The target is a VbhA domain-containing antitoxin protein from Actinomycetes.

Target sequence (residues cited without a prefix): MNTEPSYADLFAGLTIAQKWNVHNNIASHVLDGWAPDRDDIADLTALERGDIDGDEYVRRGLARVDARFPDA

Starting antibody Fv (heavy chain H: and light chain L:, each numbered sequentially): VH: QVQLQQSGPGLVKPSQTLSLTCGISGDSGSGFWTALNWLRQSPSRGLEWLGRTLKDGDWDNDYAVSMKSRITINPDTSRNQFSLQLNSVTPEDTAVYYCARVALRIRPSDKTYELVWGRGTLVTVSS VL: QSVLTQPPSASGTPGQRVTISCSGSSSNIGSNGVNWYQQVPGKPPKLLIYYNNYRASGVSDRFSGSKSGTSASLAISGLQSEDEADYYCEAYDNSLEADVFGGGTKLTVL

The predicted pose of the binder on its target:
């Protein structure tokens, strides 16, 4: 029996439709070879909840890339 | 390999409650999330999604708007099954009823997206 | 009446390639992945394709899916007599907050 990490706490406050949207979004990217970590899922749930907009979502993702390659 | 076993009566009188149960065997374990769905199929309406219960922590129910006033879906983890109750049925509720289980895993595997349907139960609503 | 629109029938001869279309809107196919199901009479639907173009386990590579804009397509190459069945598309609809299906396409192998 394989057990996935639990990220249920990151979905707190989402409606069932919002949870479904985030889960489907994650599924589509995982099938394309994406391996999301907790920060990635946290940003997706924040976007779906309306805590951040699309521009802020992209900015956070780029910031993680920049932190890994600061001289690029 | 996950399999679903449906049970319940095939004949229900108008105004009564339709009750169906779906047992789950061969469970391949928890995914990132698991959804337990009820659907139906009739010649006049085709395939129709009725609702689901979703687990990624606690169970959350998600019912089609047209069904919300009459439907209840209950997971029963102790019996490894889930049920459908549809109240106040009419002949227009005559259909083949299906349960379906979807699981998503975020670790790469050939089981990243696993969807299994039950065999279906014909329910006739007639006096 | 179906939210997603499919042609009611399609046909081909053995060895040919046939495609089945599924037309939706920005709230369903345009925003969400499309599943395709095969249904042989008397049996439940069987998943063929999920999330636009991924084949389910055990499904022949003769089946493929694609999506463009608000439309999706199922292609069956090397048509065989056992491919004669009903085919359904499905997607989540954000506006309805529900899974929605096409009306089905009956494929006849001549």

All structures and effects on binding described here are computed predictions, not measurements.

## Variant 1: H:R52L

The H:R52L variant is predicted to bind the target less well than the starting design and is dropped. In CDR-H2, H:R52 packs against the target's W20, whereas leucine leaves the complex without a reliable pose. A shorter, purely hydrophobic side chain appears to be a poor substitute beside this indole ring.

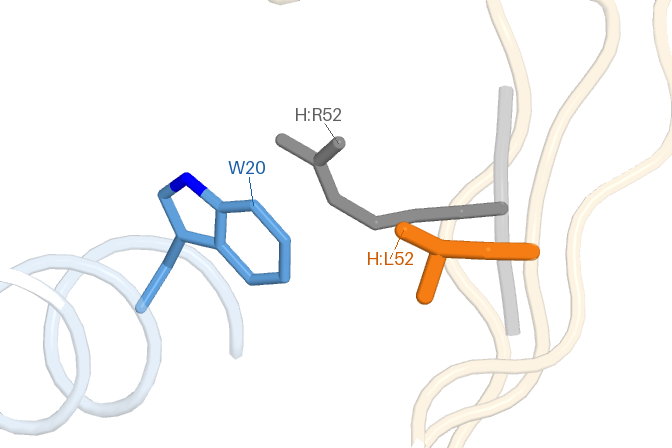
H:R52L beside W20, with the old side chain in gray, the new one in orange and target residues in blue. Each close-up shows one of several predicted models, with close polar atoms joined by dashes; only those that persist from model to model count as bonds in the text.

## Variant 2: H:G29L

H:G29L leads to a loss of predicted affinity. H:G29, in CDR-H1, only grazes M1 and N2 at the target's N-terminus, and the leucine variant cannot be placed on the target with confidence. So marginal a contact does not explain the loss.

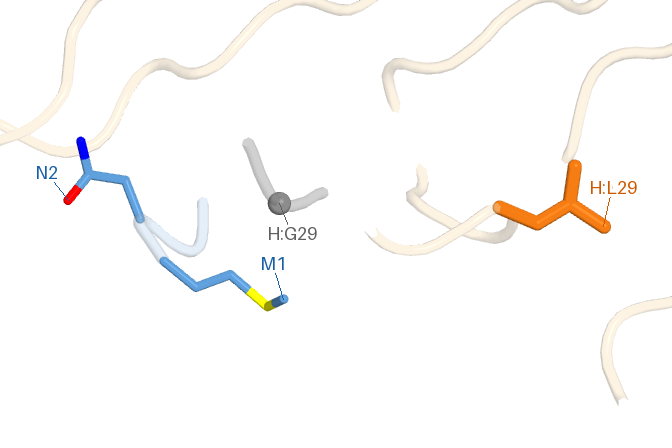
H:G29L near M1 and N2, with the variant laid onto the earlier design's pose.

## Variant 3: H:G29V

Under H:G29V, the modelled interface becomes weaker, and the starting design remains the parent. Again no dependable pose emerges. Since both leucine and valine are unfavorable, the loop may need the small size or backbone freedom of glycine.

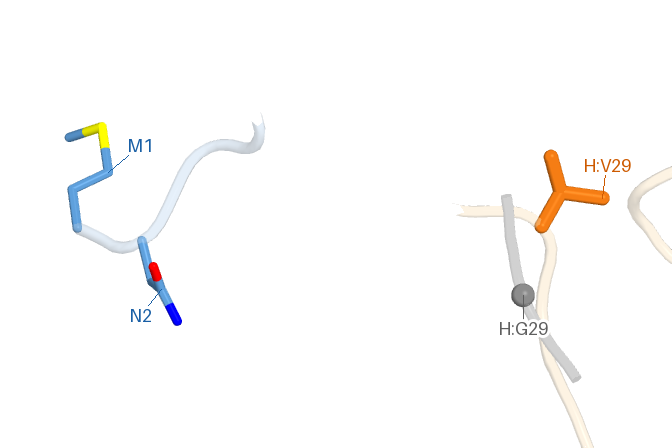
H:G29V near M1 and N2.

## Variant 4: H:I106L + L:Y50L

In the H:I106L + L:Y50L variant, predicted binding is stronger than in the parent, and both mutations are carried forward. In CDR-H3, H:L106 keeps the backbone hydrogen bond to E4 but exchanges packing on Y7, V30 and P36 for P5 and I26. The framework residue L:Y50 touches only L31, while leucine there also reaches A27 and S28. Nearby, H:L104 gains I26 and V30, although H:F32 loses I26 and I41. Aliphatic side chains plausibly fit this largely nonpolar helical surface well, but neither mutation can be credited alone.

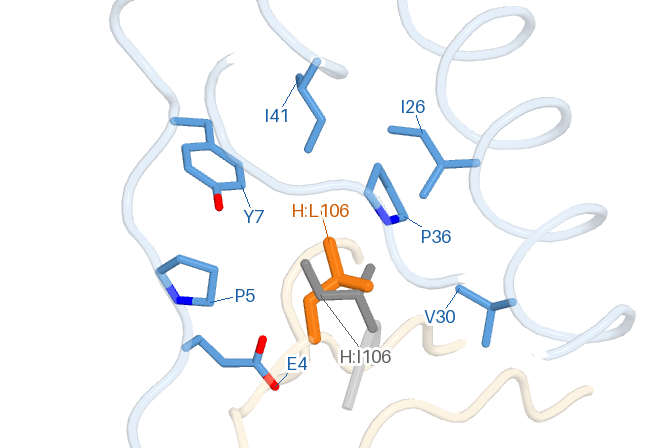
H:I106L among E4, P5, Y7, I26, V30 and P36.

## Variant 5: H:R107H

H:R107H is computed to be a loss for binding and is not kept. H:R107, in CDR-H3, lies along N2, T3 and E4 and forms a salt bridge with E4. Histidine retains only T3, and the neighboring H:L106, H:P108 and H:S109 lose contacts with P5 or N2. The ring seems to disturb the way the loop follows the target's N-terminal segment.

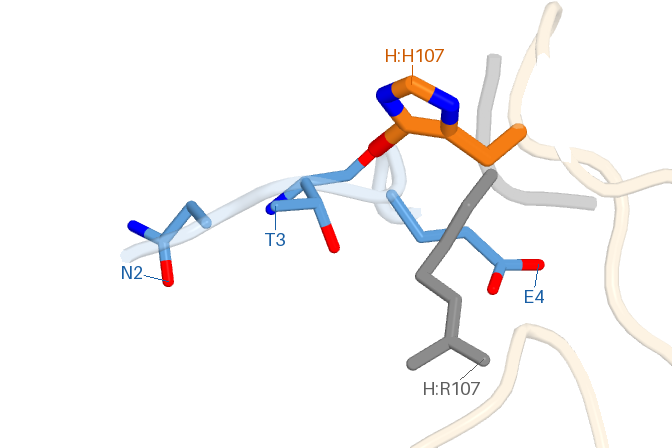
H:R107H beside N2, T3 and E4.

## Variant 6: L:Y54R

The prediction for L:Y54R is, in a word, better, and this variant becomes the parent. In CDR-L2, tyrosine packs against S28, L31 and D32. Arginine preserves these contacts and adds a salt bridge to D32 and a hydrogen bond to the S28 backbone, while L:N32 and L:G33 engage N21. The gain probably comes from placing a positive charge beside an acidic residue without sacrificing packing.

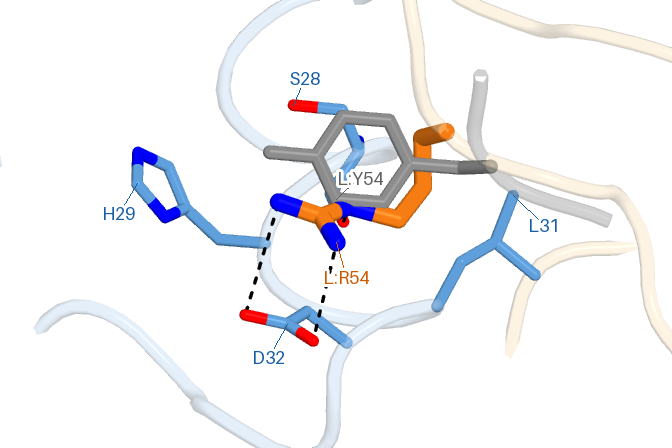
L:Y54R beside S28, L31 and D32.

## Variant 7: H:G31R + H:R52V

The H:G31R + H:R52V variant is predicted to bind far less well and is discarded. Position H:31, in CDR-H1, only brushes E4 as either glycine or arginine. H:V52 scarcely reaches I16 and W20, where arginine packs on W20, and H:L54 loses W20 as well. The salt bridge between H:R107 and E4 also disappears. Poorer coverage of W20 is a plausible cause, though the two mutations cannot be separated.

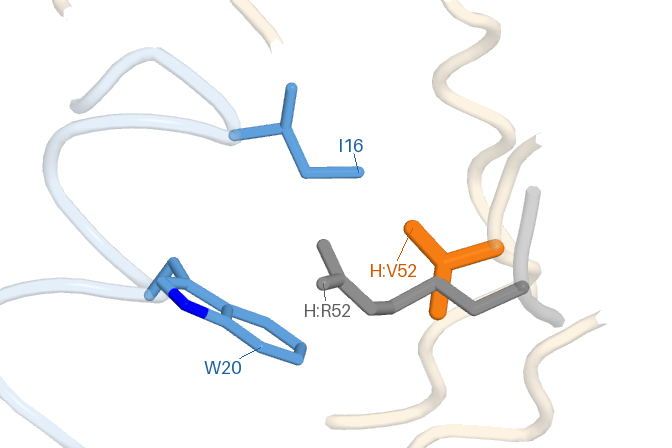
H:R52V near I16 and W20.

## Variant 8: H:F32Y

H:F32Y yields a gain in predicted affinity and is carried forward. In CDR-H1, phenylalanine packs on P5 and Y7 and makes a backbone hydrogen bond to E4. Tyrosine gives up that bond but packs on E4 and H23 in addition to P5 and Y7, and L:Y51 gains a hydrogen bond to N21. The longer, more polar side chain may better bridge the N-terminal segment and the helix bearing H23.

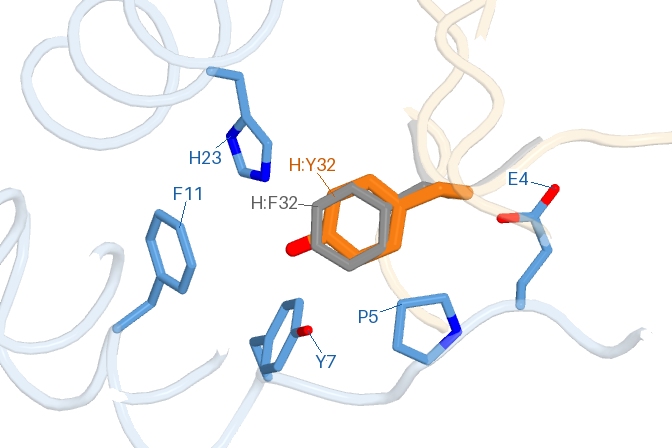
H:F32Y among E4, P5, Y7 and H23.

## Variant 9: H:N37V

Under H:N37V, the modelled interface becomes neither stronger nor weaker, so the parent stands. Neither residue at this CDR-H1 position makes a stable contact with the target. Elsewhere, L:Y51 moves its hydrogen bond from N21 to N25 and H:W33 gains one to H23, with no evident net effect.

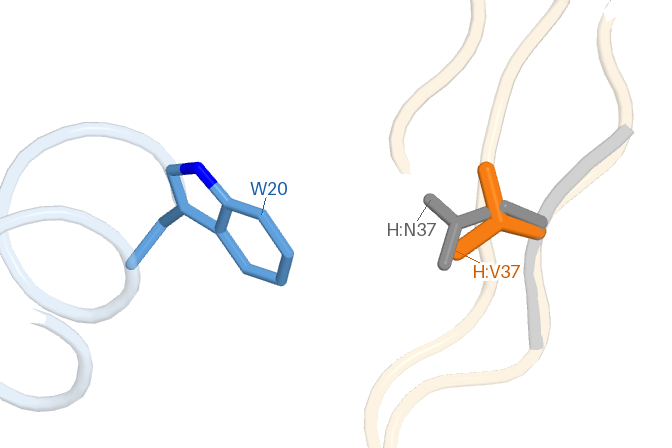
H:N37V, shown with W20.

## Variant 10: H:Y32N

In the H:Y32N variant, predicted binding is weaker than in the parent, and tyrosine is retained. Asparagine packs only on E4, abandoning P5, Y7 and H23, and the hold of CDR-H3 on T3, E4 and P5 loosens. The backbone hydrogen bond from H:32 to E4 returns but does not compensate, which suggests that ring packing matters more here.

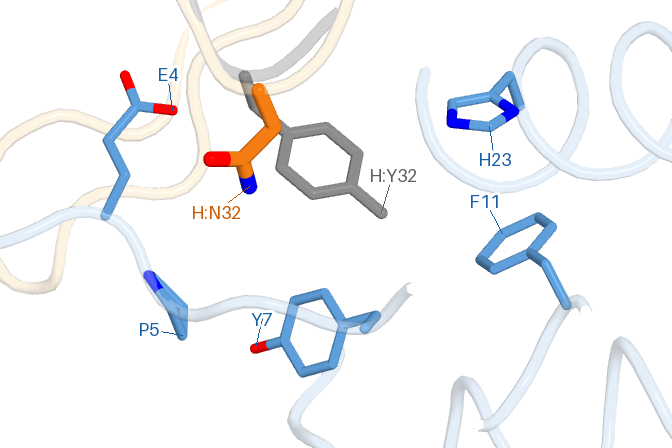
H:Y32N among E4, P5, Y7 and H23.

## Variant 11: L:N32D

L:N32D is computed to be of no consequence for binding and is not adopted. In CDR-L1, aspartate packs on N21 just as asparagine does. The two are similar in shape, and the added charge finds no partner on the target.

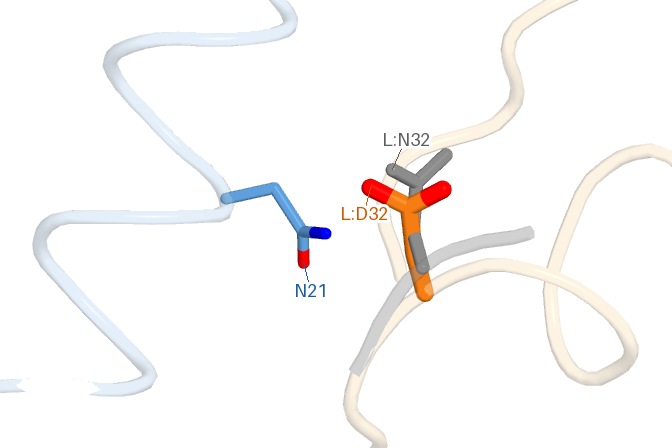
L:N32D beside N21.

## Variant 12: L:Y92M

The prediction for L:Y92M is best summarized as neutral, and the parent is unchanged. Methionine reproduces the packing of this CDR-L3 tyrosine on A17 and W20, although H:L54 loses I16. Nonpolar bulk appears sufficient here, without an aromatic ring.

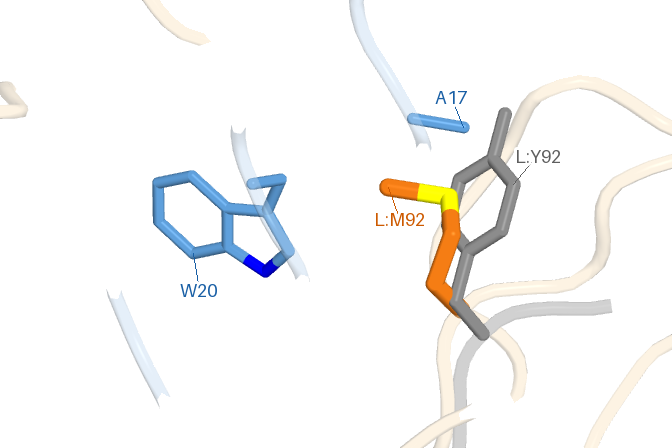
L:Y92M beside A17 and W20.

## Variant 13: H:W33N

The H:W33N variant is predicted to bind much more weakly and is dropped. H:W33, in CDR-H1, packs on both W20 and H23, whereas asparagine reaches only H23. The adjacent H:Y32 also loses E4 and H23. The broad indole therefore seems both to cover W20 and to support its neighbor, which a small amide cannot do.

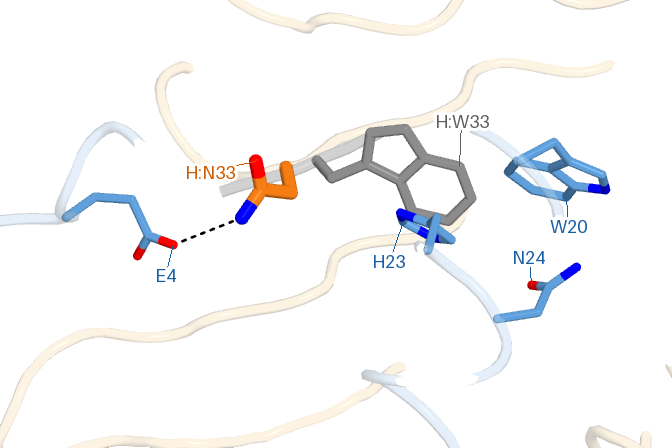
H:W33N beside W20 and H23.

## Variant 14: H:R107T

H:R107T leaves predicted affinity on a par with the parent, which keeps its arginine. Threonine loses the salt bridge to E4 but maintains the backbone hydrogen bond to E4 and the packing on N2, T3 and E4, and it adds a hydrogen bond to N2. Taken with H:R107H, this suggests that close contact along the segment matters more than charge.

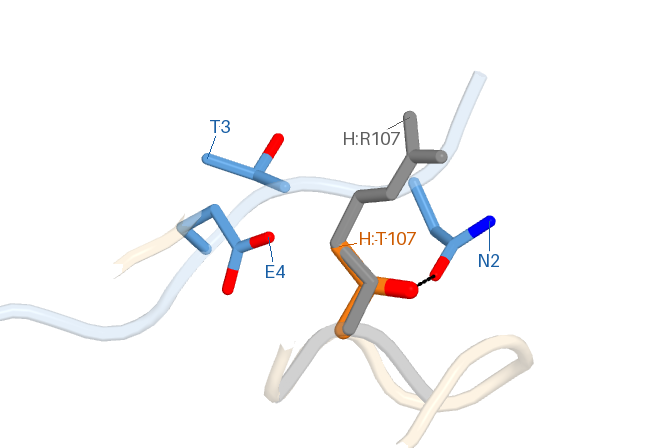
H:R107T beside N2, T3 and E4.

## Variant 15: H:L106Y

Under H:L106Y, the modelled interface becomes far weaker, and leucine stays. Tyrosine keeps I26 and reaches Y7, P36 and I41, but it forfeits P5 and the backbone hydrogen bond to E4. H:Y32 simultaneously loses E4, P5 and H23. The ring is probably too bulky for this site, gaining its own contacts at the expense of the grip on the N-terminal segment.

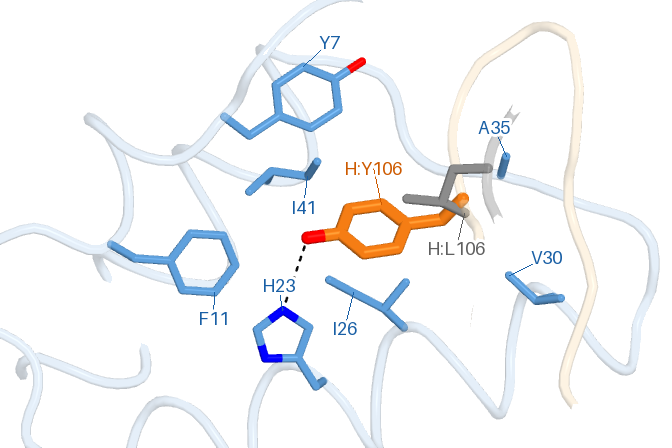
H:L106Y among Y7, H23, I26 and I41.

## Variant 16: H:N61S

In the H:N61S variant, predicted binding is about as strong as in the parent, and the mutation is not retained. Asparagine and serine both make only glancing contact with I16, so this CDR-H2 position appears peripheral.

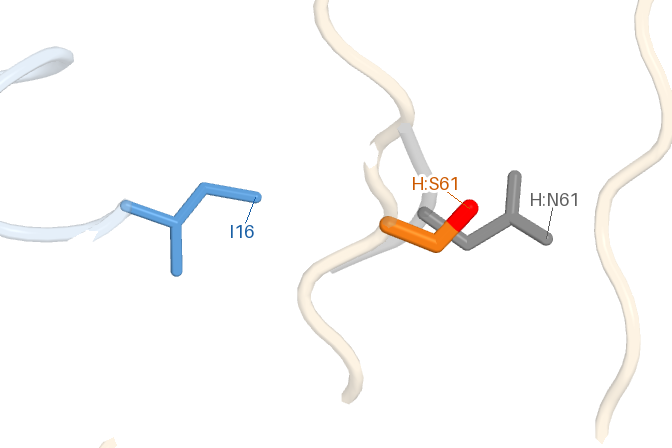
H:N61S near I16.

## Variant 17: H:R52L + H:R107K

H:R52L + H:R107K is computed to be a large loss for binding and is discarded. H:L52 still packs on W20, but H:L54 loses both I16 and W20. H:K107 keeps the packing on N2, T3 and E4 and the backbone hydrogen bond, though not the salt bridge. Because H:R52L is unfavorable alone in the starting design, and threonine manages without that salt bridge, H:52 is the likelier source of the loss, although a contribution from lysine cannot be excluded.

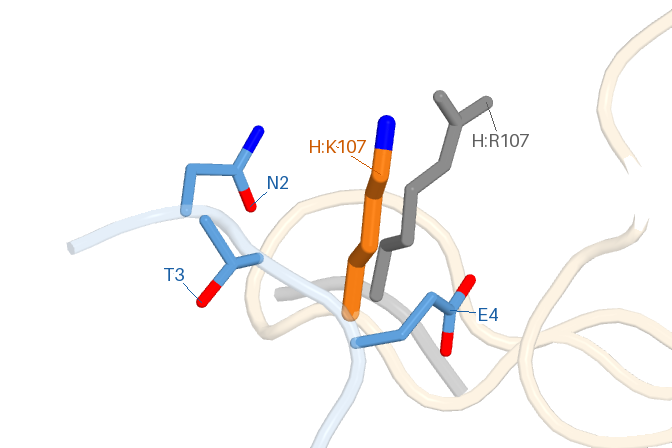
H:R107K beside N2, T3 and E4.

## The final design and the target's preferences

The best design is variant 8, which carries H:F32Y + H:I106L + L:Y50L + L:Y54R. It has a confidently modelled interface and is predicted to bind far better than the starting design.

Final sequence: VH: QVQLQQSGPGLVKPSQTLSLTCGISGDSGSGYWTALNWLRQSPSRGLEWLGRTLKDGDWDNDYAVSMKSRITINPDTSRNQFSLQLNSVTPEDTAVYYCARVALRLRPSDKTYELVWGRGTLVTVSS VL: QSVLTQPPSASGTPGQRVTISCSGSSSNIGSNGVNWYQQVPGKPPKLLILYNNRRASGVSDRFSGSKSGTSASLAISGLQSEDEADYYCEAYDNSLEADVFGGGTKLTVL

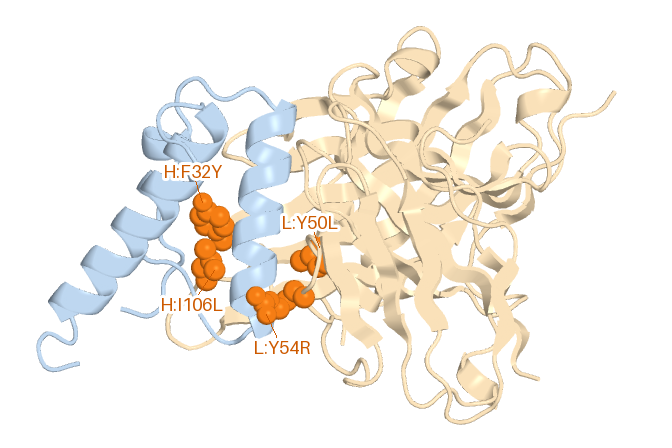
The whole final complex, with the target in pale blue, the binder in pale orange and the side chains that differ from the start as orange spheres.

The predictions favor a binder that holds the target's N-terminal segment together with the helical surface from I16 to D32. At W20 and H23 they favor tryptophan at H:33, with arginine at H:52 beside W20, while either tyrosine or methionine serves at L:92. Across E4, P5, Y7 and H23 they favor an aromatic residue at H:32, with tyrosine ahead of phenylalanine. Along N2 to E4, backbone hydrogen bonds and close packing appear to count most, and H:107 accepts arginine or threonine. Leucines at H:106 and L:50, favored as a pair, cover P5, I26, A27, S28 and L31, and arginine at L:54 supplies a positive charge opposite D32.

The predictions disfavor replacing the rings at H:32 and H:33 with asparagine, putting a short aliphatic residue at H:52, introducing tyrosine at H:106 or histidine at H:107, and exchanging H:G29 for a branched hydrophobic residue. The substitutions tried at H:37, H:61 and L:32, where contact with the target is light or absent, offer no predicted benefit.